User: The target is a glyoxalase from Kurthia: MQLAQLMLYVENQKEIRDFWVKHFDFVVKNEVMNGDMYMIELSPHANAETTIILHNREQIMKMSPEIDMTTPSLLFATSDLEKLHARLVAANVTVGEIVDMPGYRVFNFADPENHYFAVKQA
The starting design is a 75-residue minibinder: GERKAYIFVIKKEKAEKIAEKYRKKQPDTFEEIDPDDPEYGQKNVRIFRFLDDNGIENWVAIDKKGFALLAIYLN

Folding the sequences together gives this model.
């Protein structure tokens, strides 16, 4: 069993796509435009097994108002946390401080729509 | 071995409420990490450590920009 896809529900899919690509070097695996339905599949790298699907919040609200569209608490991992943190600071991304806790070095960041995520040192 | 925790992104207001709750309920286990602590002290981050109602170690971090984290340790 593998985790295949995670869903994020955003207002501006192209802006959020560009944020992940520009700052985290994510790969766009697929973009599907079918009438009003627009879905973007993002991957942290070409061979990643889990992808993130960007959905339009308003479209999903109309189609399936019962879906929980809140942002889940996601923890990413990176090989060089300090390098990534410095890159994000230089790019004026909204980022927290690097925090040291037992067994973890972690910081938070926000996307352009103020969805919050964490990333740890692998 | 290495310690393992579940790491949660939480809102600052929630983090503050959690820390204040356990400061009052669990004063003997509640500690704010000294910013000068050589292992975990950090100038721009307030870090709280405590045991919750089930005796489970929790760490809460709140930075000066309002970012917050909760770590729940597996023992």
């Amino acid at each position: 069993m593998q985790l295949a896809q995670l869903m994020l529900y955003v207002e501006n899919q192209k802006e959020i796509r560009d944020f992940w690509v520009k700052h985290f070097d994510f790969v766009v695996k697929n973009e599907v435009m079918n009438g009003d339905m627009y879905m973007i599949e993002l991957s942290p790298h070409a061979n990643a097994e889990t992808t993130i699907i960007l959905h339009n919040r308003e479209q999903i609200m109309k189609m399936s108002p019962e879906i929980d569209m809140t942002t889940p608490s996601l923890l990413f991992a990176t090989s060089d946390l300090e390098k990534l943190h410095a890159r994000l600071v230089a790019a004026n991304v909204t980022v927290g401080e690097i925090v040291d806790m037992p067994g973890y070095r972690v910081f938070n960041f926000a996307d352009p729509e103020n969805h919050y995520f964490a990333v740890k040192q692998a | 071995g290495e310690r393992k925790a579940y790491i949660f992104v939480i809102k600052k207001e929630k983090a503050e409420k959690i820390a204040e709750k356990y400061r009052k309920k669990q004063p003997d286990t509640f500690e704010e990490i000294d910013p000068d602590d050589p292992e975990y002290g950090q100038k721009n981050v307030r870090i709280f450590r405590f045991l919750d109602d089930n005796g489970i170690e929790n760490w809460v971090a709140i930075d000066k920009k309002g970012f917050a984290l909760l770590a729940i340790y597996l023992n």
Where do they meet?

Model: The binder's strands and loops cover the target's stretch from Thr94 to Tyr104, along with nearby residues including Val106, Asn108 and Tyr116. Every complex here is modelled and every outcome predicted, not measured.

User: Does the mutant with arginine in place of the binder's Phe67 bind more tightly than the start?

Model: Yes, it is predicted to, and it becomes the parent for further mutations. Phenylalanine in this loop lies against target Thr94 to Gly96, Asn108, Phe109 and Tyr116. Arginine keeps the Tyr116 contact and makes a backbone hydrogen bond to Asn108, as binder Ala68 loses its own. Other hydrogen bonds go too, so the contacts do not readily explain the gain.

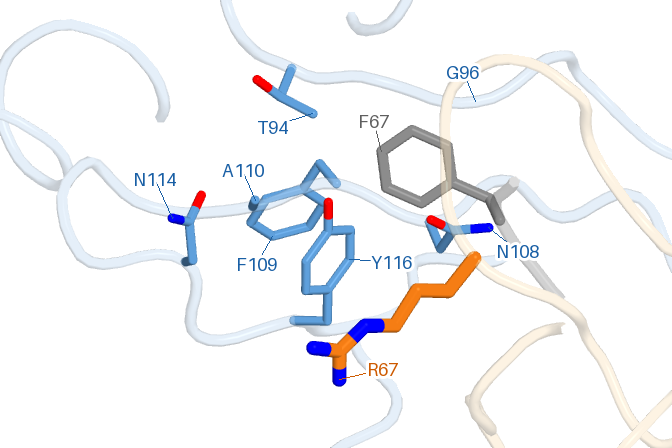
Binder Phe67 (gray) and its replacement arginine (orange), with target residues (blue) including Asn108 and Tyr116. Dashes in these pictures mark polar contacts in a single prediction; only those that persist from model to model count as bonds in the text.

User: Does glutamate in place of Tyr73 strengthen the binder's hold?

Model: No, predicted binding gets weaker. Tyrosine, on the fourth strand, rests against target Pro102 and hydrogen-bonds to its backbone, whereas glutamate hardly reaches it. Aromatic rings stack well on proline, which probably matters here.

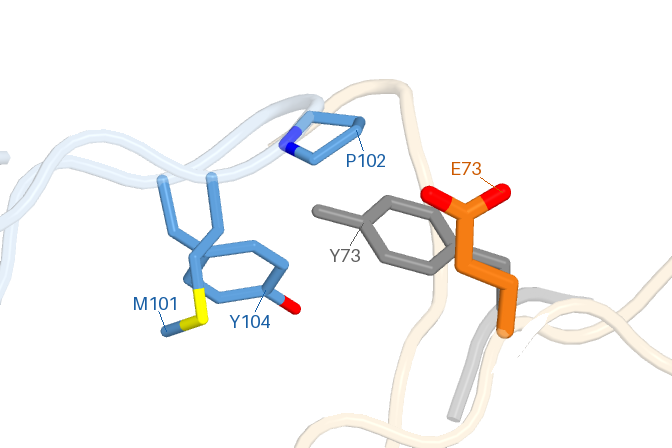
Glutamate replacing Tyr73, with target Met101, Pro102 and Tyr104.

User: Should leucine in place of Phe8 go into affinity maturation?

Model: Yes, it is predicted to boost binding, and this mutant becomes the parent. Both side chains at this first-strand position only graze target Ser73, so the contacts leave the gain unexplained.

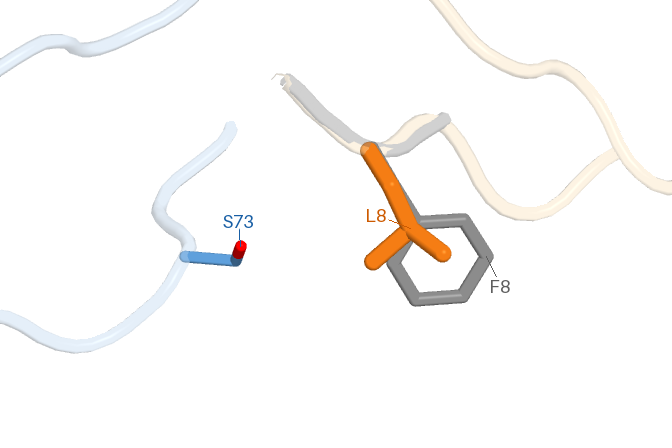
Leucine replacing Phe8, with target Ser73.

User: True or false: glutamine in place of Leu69 would cost some binding.

Model: True, modelled binding drops. Leucine, on the fourth strand, sits against target Val99 and Val106, and glutamine keeps only Val106. A polar amide is probably a poor partner for these hydrophobic side chains.

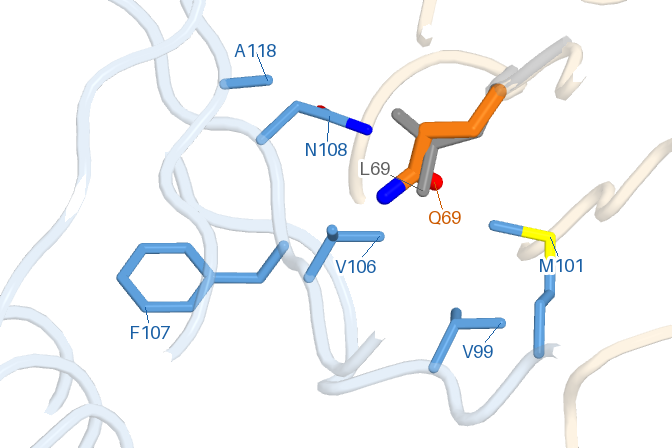
Glutamine replacing Leu69, with target Val99, Met101 and Val106.

User: Does arginine in place of Leu69 cost us anything?

Model: Yes, a great deal of predicted binding. Arginine still reaches both target valines, though binder Gln42 slips off target Glu97. The likely problem is burying a charge against a hydrophobic patch.

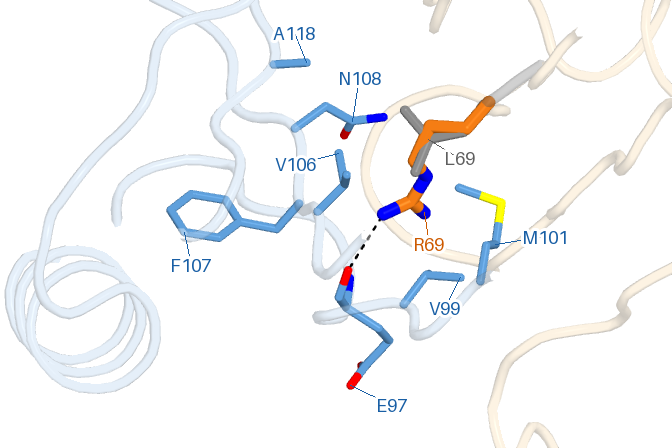
Arginine replacing Leu69, with target Glu97, Val99 and Val106.

User: Does the mutant with tryptophan in place of Val9 bind more tightly than the parent?

Model: No, about as tightly in the prediction, so valine stays. From the first strand, valine meets target Asn108, Tyr116 and Ala118. Tryptophan adds target Ser73 to Leu75, Phe117 and a hydrogen bond to the Tyr116 backbone. Binder Gln42 and Asp63 lose contacts, however, which may offset the additions.

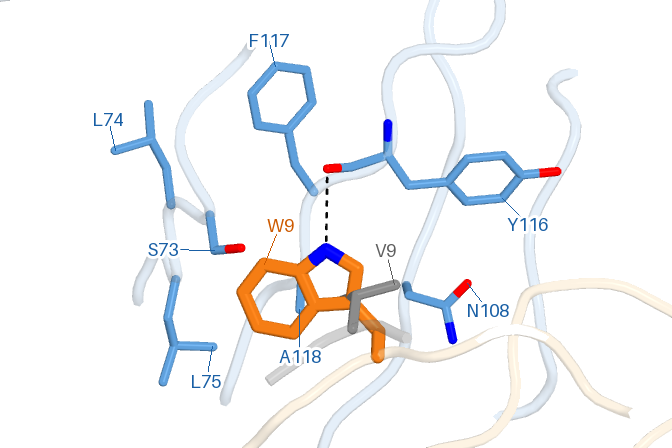
Tryptophan replacing Val9, with target Leu75, Tyr116 and Ala118.

User: Does isoleucine in place of Tyr73 strengthen the hold?

Model: No, computed binding gets much weaker. Like glutamate, isoleucine gives up both the close fit to target Pro102 and the hydrogen bond to its backbone. Being hydrophobic is apparently not enough here.

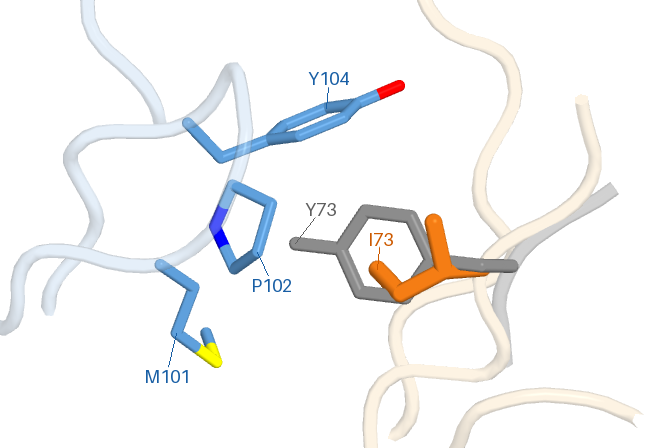
Isoleucine replacing Tyr73, with target Met101, Pro102 and Tyr104.

User: Should arginine in place of Lys65 go into affinity maturation?

Model: It is optional: predicted binding seems unaffected, and the parent keeps lysine. This loop lysine only brushes target Thr94, Val95 and Glu97, and arginine, with the same charge, only brushes Val95.

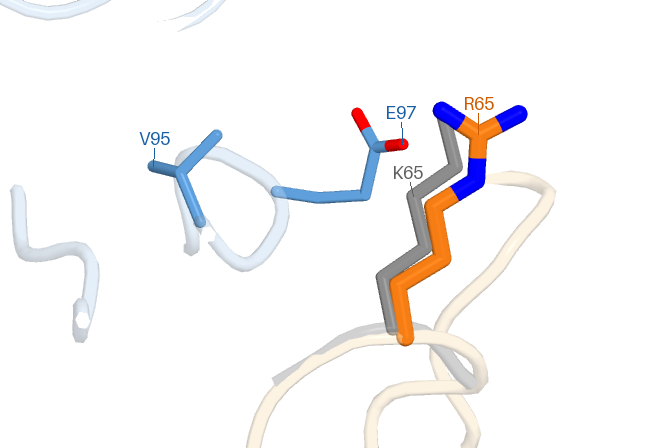
Arginine replacing Lys65, with target Val95 and Glu97.

User: True or false: lysine in place of Leu69 would cost some binding.

Model: True, and the predicted loss is large. Lysine leaves target Val99 and lies along Val106, Phe107 and Asn108. As with arginine, a charge seems to suit this patch even less than neutral glutamine does.

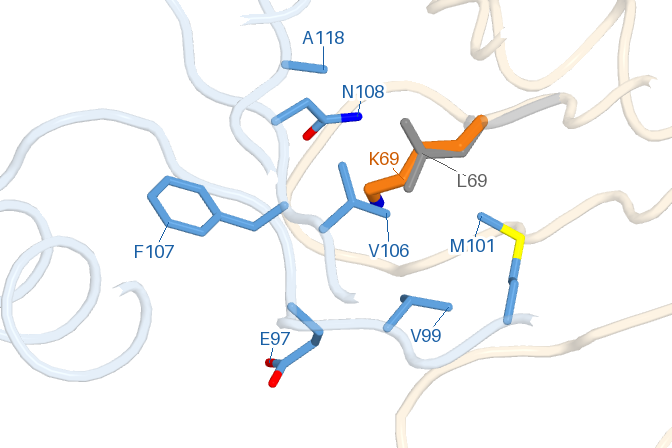
Lysine replacing Leu69, with target Val99, Val106, Phe107 and Asn108.

User: Does tyrosine in place of Gln42 cost us anything?

Model: Yes, modelled binding falls sharply. This loop glutamine leans on target Glu97 and hydrogen-bonds to the backbone of Ile98. Tyrosine does neither and merely skims Ile98, perhaps because its rigid ring cannot fit where the flexible amide does.

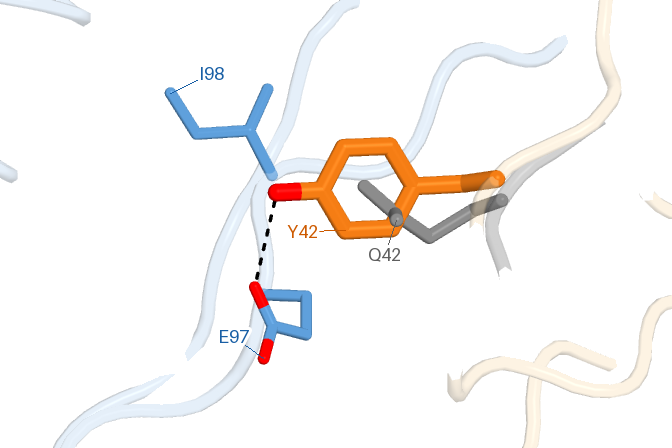
Tyrosine replacing Gln42, with target Glu97 and Ile98.

User: Does the mutant with alanine in place of Leu69 bind more tightly than the parent?

Model: No, it is predicted to bind far less tightly. Alanine loses target Val99 and Val106 and has only glancing contact with Met101. This suggests the position needs reach as well as nonpolar character.

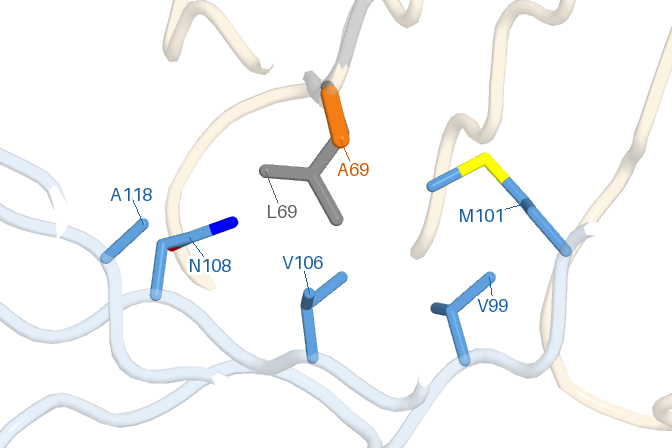
Alanine replacing Leu69, with target Val99, Met101 and Val106.

User: Does tryptophan in place of Arg67 strengthen the hold?

Model: No, binding is expected to weaken. Tryptophan preserves the backbone hydrogen bond to target Asn108 and the contact with Tyr116. Elsewhere, binder Asp63 no longer lies against target Glu97, nor binder Leu69 against target Val99, so the bulky ring may unsettle its neighbours.

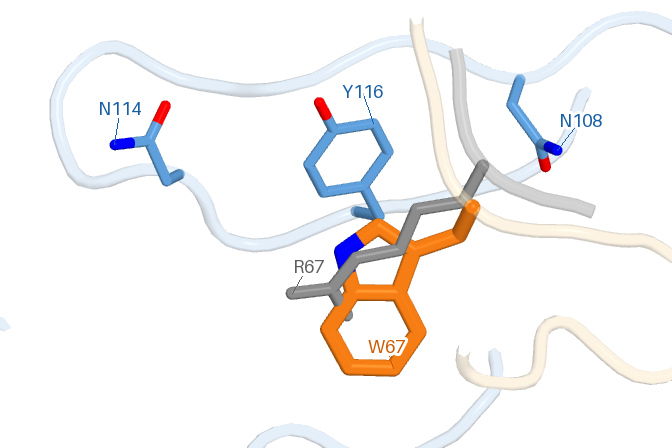
Tryptophan replacing Arg67, with target Asn108, Asn114 and Tyr116.

User: Should phenylalanine in place of Arg67 go into affinity maturation, now that Leu8 is present?

Model: No, it is predicted to undermine binding. The original ring regains its broad contact around target Thr94 to Gly96 but loses the backbone hydrogen bond to Asn108. That bond cannot be the whole explanation, since tryptophan keeps it and also fares worse.

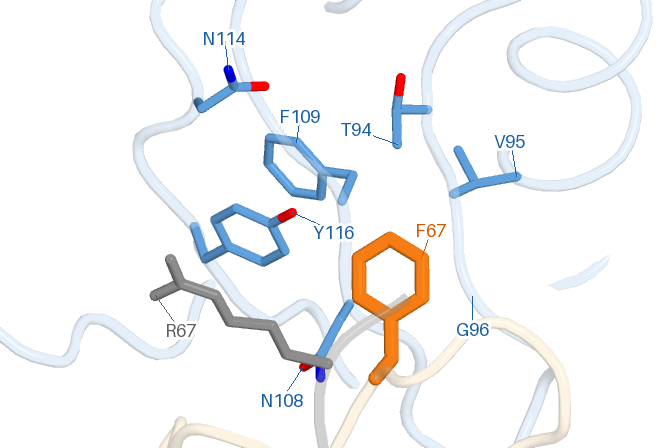
Phenylalanine replacing Arg67, with target Thr94, Gly96, Asn108 and Tyr116.

User: True or false: phenylalanine in place of Lys65 would cost some binding.

Model: False, predicted binding is retained, and the parent stays as it is. The ring settles against target Glu97, which lysine only grazes, and binder Asn44 gains a hydrogen bond to that glutamate, with no evident net benefit.

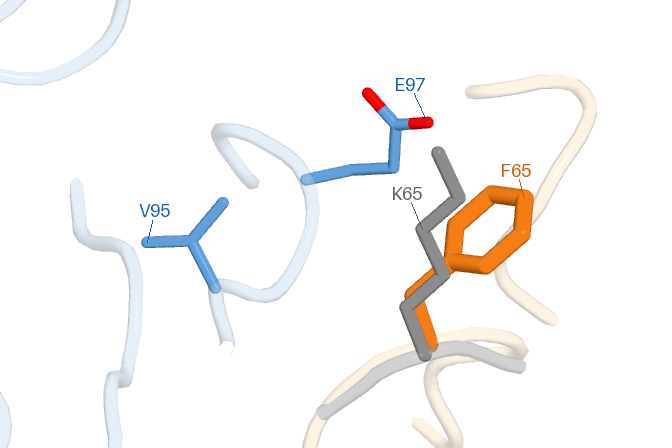
Phenylalanine replacing Lys65, with target Val95 and Glu97.

User: Does glutamate in place of Tyr6 cost us anything?

Model: No, it gains predicted binding, and this mutant becomes the parent. Neither residue at this first-strand position makes lasting contact with the target, and binder Leu69 even loses touch with target Val106. The contacts do not account for the improvement.

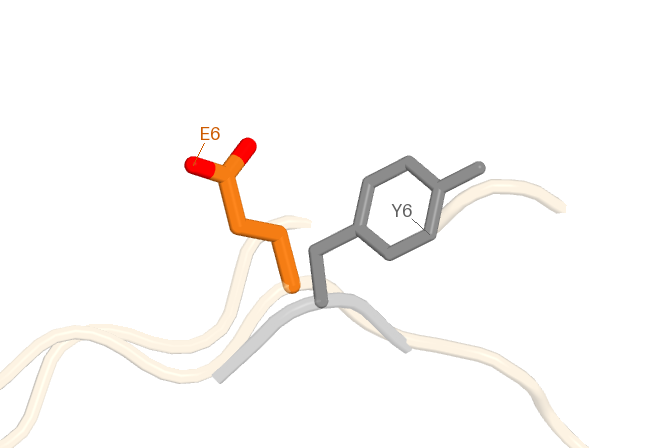
Glutamate replacing Tyr6, with no target residue close enough to draw.

User: Does the mutant with methionine in place of Ala61 bind more tightly than the parent?

Model: No, less tightly in the model. Alanine, on the third strand, touches target Val99, and methionine extends to Met101 as well. But binder Leu69 loses Val99 and binder Ala71 loses Met101, suggesting that the longer side chain crowds them out.

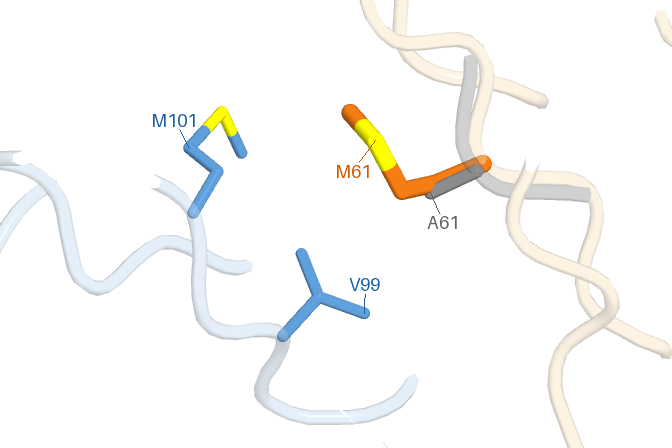
Methionine replacing Ala61, with target Val99 and Met101.

User: Which design is best overall?

Model: The one carrying Glu6, Leu8 and Arg67. It is predicted to bind far better than the start, and its interface is modelled with confidence. Its sequence is: GERKAEILVIKKEKAEKIAEKYRKKQPDTFEEIDPDDPEYGQKNVRIFRFLDDNGIENWVAIDKKGRALLAIYLN

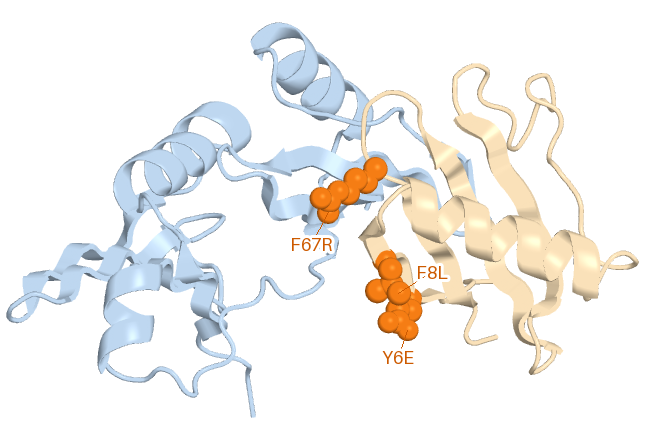
The whole final complex, with the target pale blue, the binder pale orange and the mutated side chains as orange spheres.

User: What does this target want from a binder?

Model: The predictions favor nonpolar cover for the target's Val99, Met101 and Pro102. On the binder, that means leucine at 69, a small residue such as alanine at 61, and tyrosine at 73, offering both a ring and a hydrogen bond. Binder Tyr40, Val45, Trp59 and Ala71 complete the cover, while Ala5 and Ile7 meet target Tyr104, though no mutant tests these positions.

Around that patch, the models favor hydrogen bonds: binder Gln42 to the backbone of target Ile98, the untested Asp63 to that of Glu97, and the Arg67 backbone to target Asn108. Arginine at 67 does better than either aromatic tried, and Glu6 and Leu8 help for reasons the contacts do not reveal. Binder position 9 tolerates tryptophan, and 65 tolerates arginine or phenylalanine.

The predictions argue against polar, charged or very small side chains at 69, extra bulk at 61, tyrosine at 42, and glutamate or isoleucine at 73. Touching more of the target does not by itself improve predicted binding, especially when neighbouring residues lose their own contacts.